Editing a minibinder against a Strongyloidea transthyretin-like protein

The starting design is a 63-residue minibinder that lies across two parts of its target, a transthyretin-like protein from Strongyloidea. All structures and binding effects here are computed predictions, not measurements.

Target sequence, possibly a single domain: MIRLFVIVSILFMGAAFRDQSIAVKGRLICGAKPATDVLLKLWDEDIAWPDPHDLLDQSYSNSSGEFHLTGATREFTAMEPVLSIYHDCNDGIKSGMRKLSFGLPDQYITAGLTPAKVADIGVINLELSYKEEERVDVYEEIAIEKEFILFSDRLK

Starting binder: QKLPTKLYEGKNSFIFRFQKGNKPRTLHFDKEKISKDELLETLKLFFKEKKGVEIEVEYEKLQ

Predicted complex (target, then binder):
């Protein structure tokens, strides 16, 4: 009796979404040199067909290899933040790009739409071979996204 | 003849998919930076003017 009543109450409160946010920063290097103009995307991994990832933010590393991303979402379940780095460090003439992804620790998730603290992941050396990295063919998509942004800005 | 494409609306982003050659392509757009109607209009103009292709966009809002 009590379990059924609680379950029904939870279902009626299913529209109560959680405001959640996260901020992440760091610096990318390729061996002894800063890794500049490296694309980073911040995702909330979610069970959503046709794409299980919801983009929260994206940015490119600066001339010193530094980056800072922030994202916020309103959803029923806990945010599952993932940082993805798309690069060609030490990649020679291979087709496609290297994609390195990290799950960000839950302790940096802020209740609310404004992050209270920043996850500083330190310095990442992209020349290393990471076991869980992927090879992705996204050069054209990146180029089109950049071109679209420039086109969109000119219309304003 | 129009190029068929799909636009999905997620919680925080739009997901745009189209075929180029034999490869599917996926673009992501931040909903904080562009509205649905602005994105649809701009995509149609962009592909027509920059890619020489008219697109047909099938829209779906994800839950």
């Amino acid at each position: 009796m009590i379990r059924l009543f609680v379950i029904v109450s939870i279902l009626f409160m299913g529209a109560a979404f959680r405001d959640q946010s996260i901020a992440v920063k760091g610096r990318l290097i390729c061996g002894a040199k800063p890794a500049t103009d490296v694309l980073l995307k911040l995702w909330d991994e979610d069970i959503a067909w046709p794409d299980p990832h919801d983009l929260l933010d994206q940015s490119y590393s600066n001339s010193s290899g530094e980056f800072h991303l922030t994202g916020a979402t309103r959803e029923f379940t806990a945010m599952e933040p993932v940082l993805s780095i798309y690069h060609d460090c030490n990649d020679g003439i291979k087709s496609g790009m290297r994609k390195l992804s990290f799950g960000l620790p839950d302790q940096y998730i802020t209740a609310g739409l404004t992050p209270a603290k920043v996850a500083d992941i330190g310095v990442i050396n992209l020349e290393l071979s990471y076991k869980e990295e992927e090879r992705v063919d996204v050069y054209e998509e990146i180029a089109i996204e950049k071109e679209f942004i420039l086109f969109s800005d000119r219309l304003k | 003849q129009k190029l068929p494409t799909k636009l999905y609306e997620g919680k925080n982003s739009f997901i745009f998919r189209f075929q180029k050659g034999n490869k599917p392509r996926t673009l992501h757009f931040d909903k904080e930076k562009i509205s649905k109607d602005e994105l649809l209009e701009t995509l149609k103009l962009f592909f027509k003017e920059k890619k020489g292709v008219e697109i047909e966009v099938e829209y779906e809002k994800l839950q």

The binder's helix and third strand meet a helical stretch near the target's C-terminus, where binder L39, T42, L43, L45 and F46 gather around target F148 and F151. Binder K20, R25 and K51 form salt bridges with nearby target glutamates. On the other side, the binder's K11/N12 loop and second strand reach target D46, D51, D54, T73 and E75. This design is the first lead.

Variant 1. L45→Y is predicted to diminish binding sharply. Leucine on the binder's helix rests against target F151, whereas tyrosine yields no reliable docked structure. The larger ring and its hydroxyl may fit poorly beside the phenylalanine.

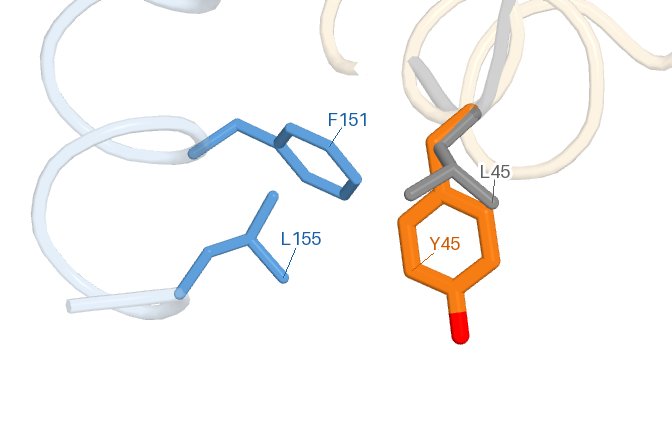
L45→Y overlaid on the lead's pose near target F151 and L155, with the old side chain gray, the new one orange and target residues blue. Dashes in these pictures mark polar contacts in a single prediction; some don't hold up in repeat predictions, and the text doesn't count them.

Variant 2. With L45→W, predicted affinity is much lower. Again the binder cannot be placed with confidence. Tryptophan is largely hydrophobic, so hydrophobicity alone seems insufficient next to target F151, and shape probably matters too.

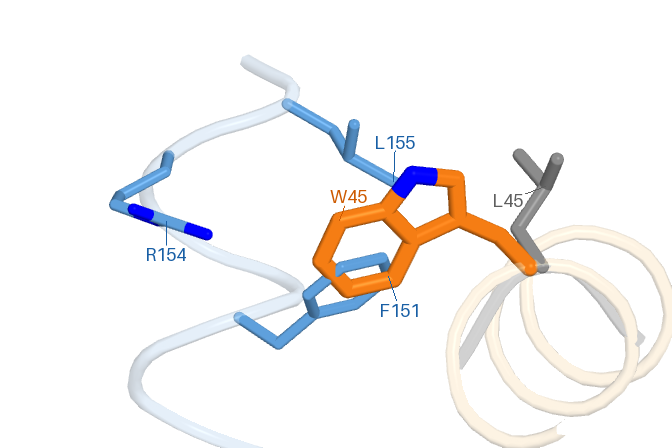
L45→W overlaid on the lead's pose, with target F151, R154 and L155.

Variant 3. S13→A + R25→E + F46→Y is computed to be highly unfavorable. No dependable pose emerges. Alanine lacks the hydroxyl that S13 offers near target D54 and L55, glutamate puts negative charge where R25 pairs with target E140 and E141, and tyrosine adds polarity to the helix contact. Any of these could contribute.

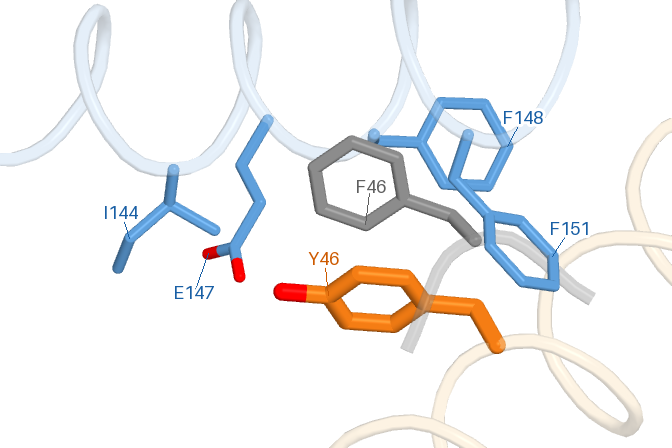
F46→Y with target I144, E147, F148 and F151.

Variant 4. N12→Q is expected to hurt binding. In the binder's loop, asparagine hydrogen-bonds to target D54 and T73. Glutamine keeps the backbone bond to D54 and the surrounding packing, but trades the side-chain bonds for one to the backbone of target A72. The extra methylene probably carries the amide past its former partners.

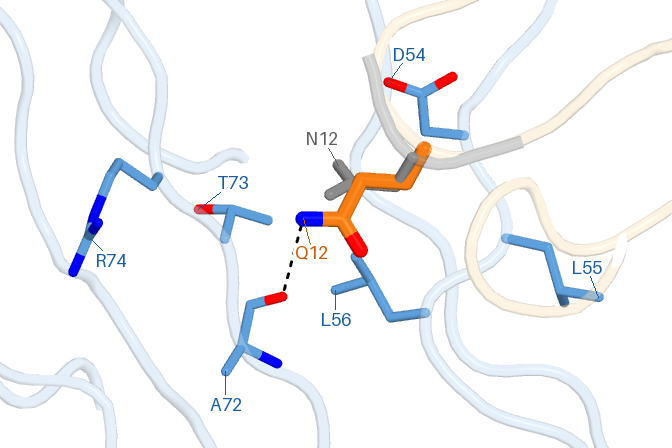
N12→Q with target D54, L56, A72 and T73.

Variant 5. For H28→V, predicted affinity is far lower. Histidine on the binder's third strand lies against target W43 and L55, hydrogen-bonds to D51 and makes a backbone bond to E145. The valine variant has no trustworthy pose. A branched, nonpolar side chain may suit this partly polar site poorly.

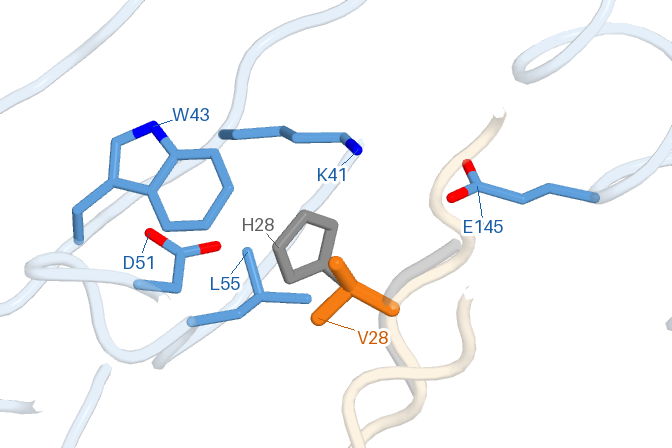
H28→V overlaid on the lead's pose, with target W43, D51, L55 and E145.

Variant 6. K11→P + R25→N + H28→M is predicted to diminish binding greatly. The complex is too uncertain to interpret. The edits remove the groups that form salt bridges from K11 to target D46 and E75 and from R25 to target E140 and E141, along with the histidine ring. Their effects cannot be separated.

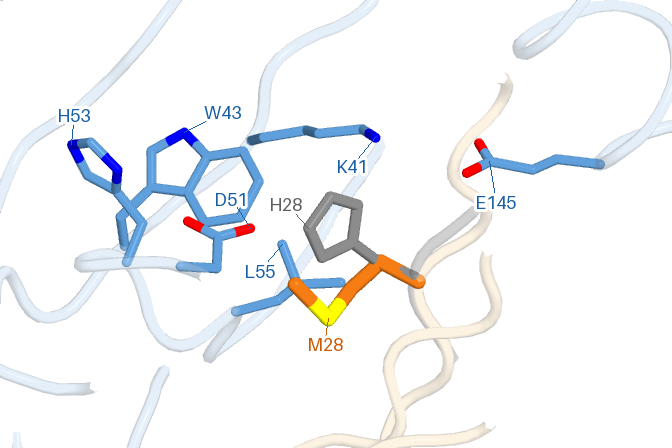
H28→M overlaid on the lead's pose, with target W43, D51, L55 and E145.

Variant 7. L43→K is expected to hurt badly. Leucine on the binder's helix touches target F148, and lysine leaves no convincing docked arrangement. Burying a charge against that ring is probably costly, and the binder's own packing could also suffer.

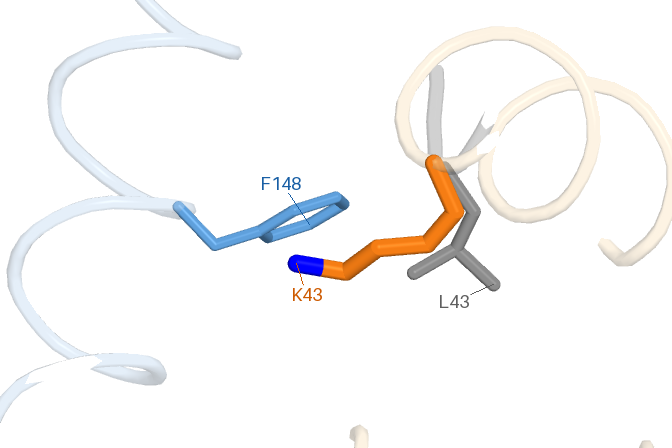
L43→K overlaid on the lead's pose, beside target F148.

Variant 8. K11→S + T26→N + H28→S is predicted to boost binding. The binder shifts on the target. S11 gives up the lysine's salt bridges and hydrogen-bonds to target T70. N26 packs against target L55, where threonine only grazed E141 and E145. S28 moves from target W43, L55 and D51 to Q58, keeping its backbone bond to E145. Binder N12 exchanges hydrogen bonds with target D54 and T73 for bonds with D57, and binder Y8 bonds to the backbone of target A72. Small polar side chains may allow this new seating, though no single edit can be credited. All three carry forward in the new lead.

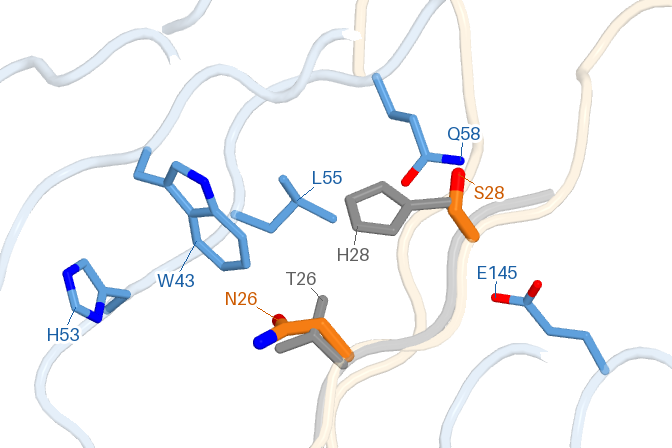
H28→S and T26→N, with the old binder overlaid on the new pose near target W43, L55, Q58 and E145.

Variant 9. S11→H + T42→E + K50→L gives lower predicted affinity than the current lead. H11 touches target T70 without the serine's hydrogen bond. On the binder's helix, E42 retains target F148 but loses F151 and S152, perhaps because a carboxylate suits this aromatic patch poorly. L50 still touches target F151 and removes a positive charge near R154, but any benefit is outweighed in this combination.

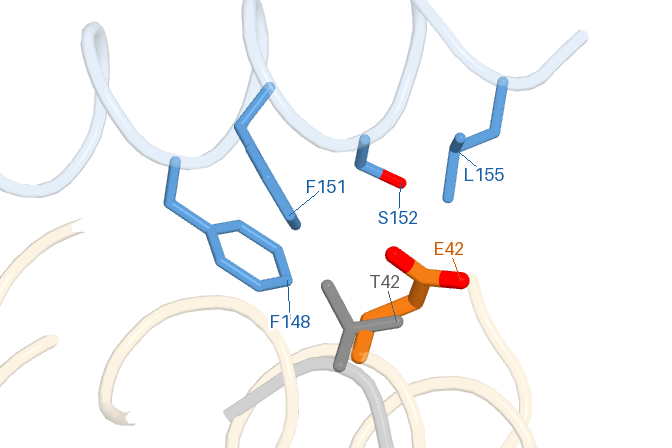
T42→E with target F148, F151, S152 and L155.

Variant 10. F18→W is computed to be unfavorable. Phenylalanine on the binder's second strand only brushes target I144, while tryptophan packs against it. Binder S13 gains a hydrogen bond to target D57, and binder N12 loses its backbone bond to D57 and its packing on D57 and S59. These exchanges do not clearly explain the decline.

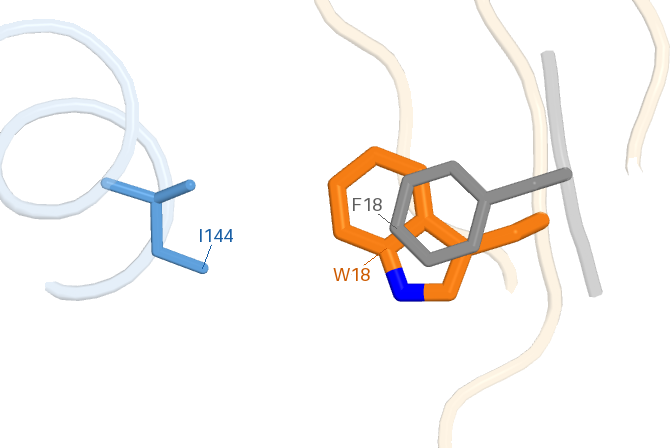
F18→W beside target I144.

Variant 11. F46→Y, now on its own, is expected to hurt. Tyrosine keeps target E147, F148 and F151 and adds a hydrogen bond to E147, but loses I144. Binder K51 also loses its salt bridge to E147, and binder I34 leaves target F148. The hydroxyl may compete for the glutamate, gaining one bond at the expense of its neighbors.

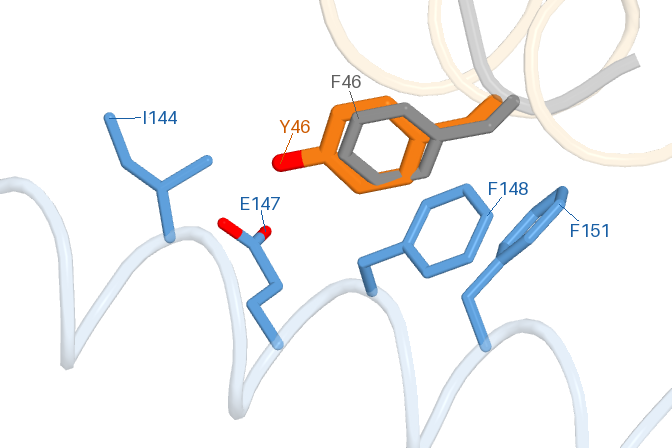
F46→Y with target I144, E147, F148 and F151.

Variant 12. With I15→V + F18→T + L62→D, predicted affinity falls steeply. No credible pose is found. The first two edits shrink second-strand side chains facing target L55 to D57 and I144. The third puts a charge where leucine nestles among target A72, T73, R74 and L113. Lost hydrophobic contact is a plausible shared cause.

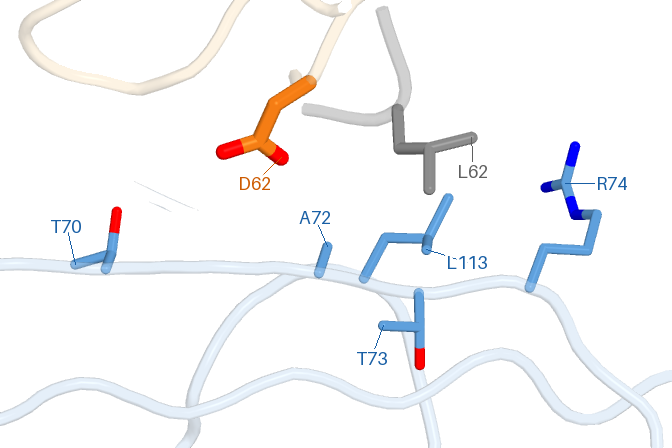
L62→D overlaid on the lead's pose, with target A72, T73, R74 and L113.

Variant 13. S11→P is expected to help. Serine's hydrogen bond to target T70 gives way to proline packing along T70, G71 and A72. The ring may fit this run of small residues while stiffening the binder's loop. Binder S13 gains a hydrogen bond to target D57 as binder N12 loses some contact with D57 and S59. The same exchange occurs in variant 10, so it is unlikely to explain the gain alone. P11 joins the current lead.

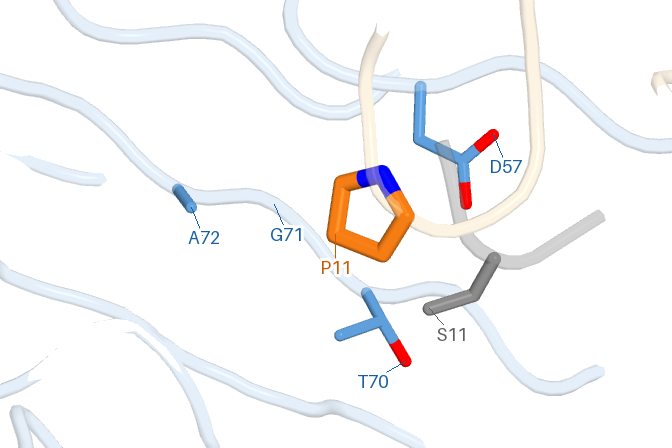
S11→P with target T70, G71 and A72.

Variant 14. I15→Y + K50→Y + L62→F is computed to be strongly unfavorable. The binder's placement becomes uncertain. Aromatic rings replace side chains that meet target L55 and L56, target F151, and the target patch around A72 and L113, respectively. Crowding is possible at any of the three sites.

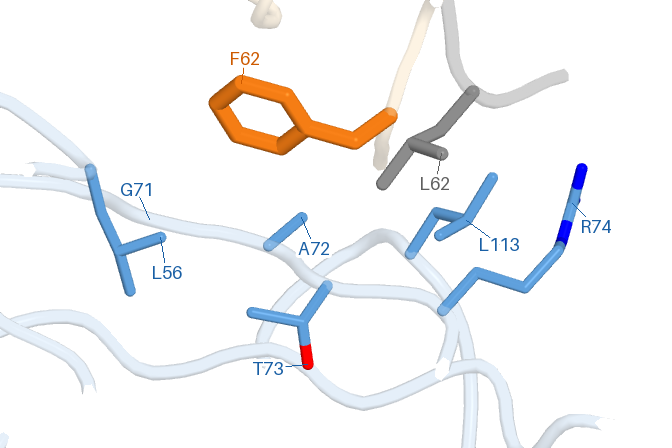
L62→F overlaid on the lead's pose, with target A72, T73, R74 and L113.

Variant 15. For R25→I, predicted affinity is higher. This third-strand position loses its salt bridge to target E140 but still packs on E141. Binder F18 now packs against target I144, binder I15 moves from target L55 to D57, and binder N12 switches its hydrogen bond from target D57 to T70. Binder L27 loses target E141. Isoleucine favors strand conformations and may steady this edge, while binder K20 and K23 supply the charge pairing with E140. I25 is kept in the current lead.

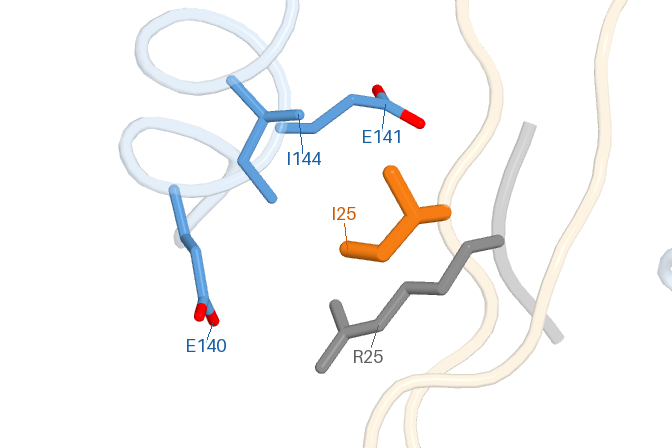
R25→I with target E140, E141 and I144.

Variant 16. L45→N is predicted to diminish binding severely. Asparagine still touches target F151, and the only contact lost is between binder L62 and target R74, so the contacts hardly explain the size of the drop. A polar amide may cover the ring poorly and support the helix less well. Together with variants 1 and 2, this suggests a preference for a medium aliphatic side chain.

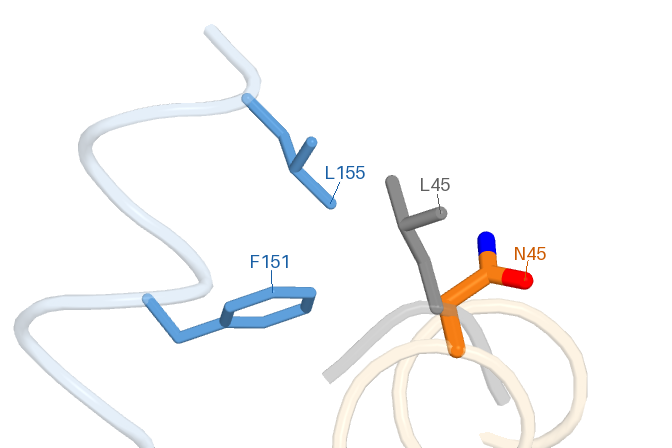
L45→N with target F151 and L155.

Variant 17. P11→L + I15→V + F18→A yields much lower predicted affinity. L11 keeps target A72 and reaches P115 but leaves T70 and G71. V15 touches target L55 instead of D57, and A18 no longer reaches I144, which binder F46 picks up. Binder K20 and I25 lose packing on target E140 and E141, and binder S28 loses its backbone bond to target E145. The edits together appear to loosen the strands' hold.

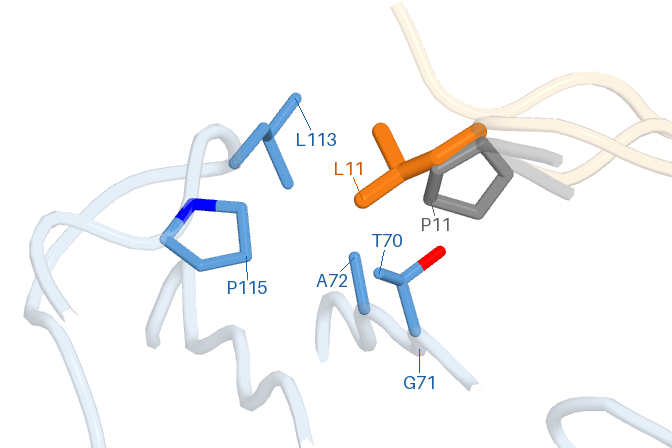
P11→L with target T70, G71, A72 and P115.

Variant 18. N26→T + S28→P + T42→H is expected to hurt considerably. The pose shifts. T26 keeps a backbone bond to target E141 but loses L55 and Q58. P28, which has no backbone NH, loses the bonds to target Q58 and E145. H42 leaves target F151, hydrogen-bonds to S152 and reaches L155 and K156, where binder K33 also gains a backbone bond. Binder Y8, P11 and N12 lose contacts at target T70 and A72. The gains at the helix end apparently cannot offset these losses.

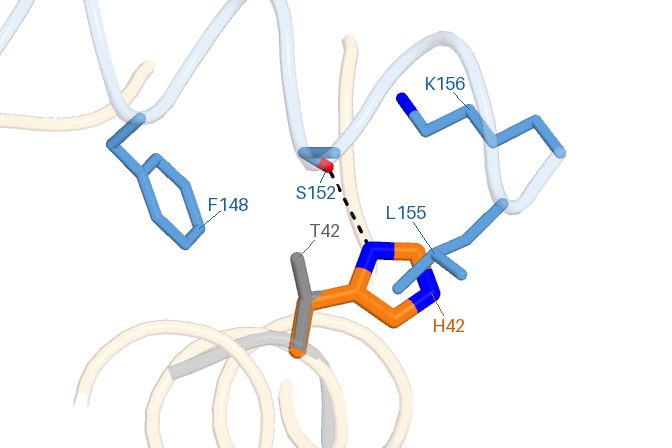
T42→H, with the old binder overlaid on the new pose near target F148, S152, L155 and K156.

The best design overall is variant 15, which differs from the start by K11→P + R25→I + T26→N + H28→S. Its predicted binding is far stronger than the start's, and its interface is modelled with confidence.

Final binder: QKLPTKLYEGPNSFIFRFQKGNKPINLSFDKEKISKDELLETLKLFFKEKKGVEIEVEYEKLQ

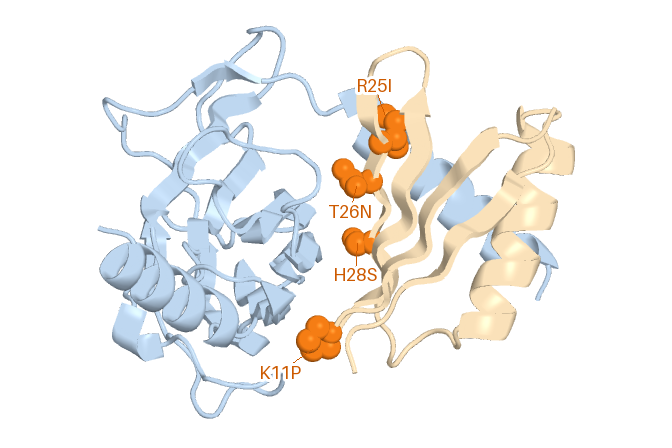
The final complex, with the target pale blue, the binder pale orange and the side chains that differ from the start as orange spheres.

The predictions favor a largely hydrophobic helix face over target F148 and F151, with leucine at binder positions 43 and 45 and phenylalanine at 46, supported by F29, L39 and T42. Binder K20, K23 and K51 pair with target E140 and E147, while position 25 does better with isoleucine than arginine. Small polar N26 and S28, which arrived together, accompany backbone bonds to target Q58, E141 and E145. Along target T70 to A72, the models prefer proline at binder 11, with N12 bonding to T70. Binder I15, F18 and L62 supply further packing, though edits at 15 and 62 appear only in combinations. The predictions argue against charge at 43, aromatic or polar replacements at 45, tyrosine at 46, tryptophan at 18, and combinations that disrupt the third strand's backbone bonds.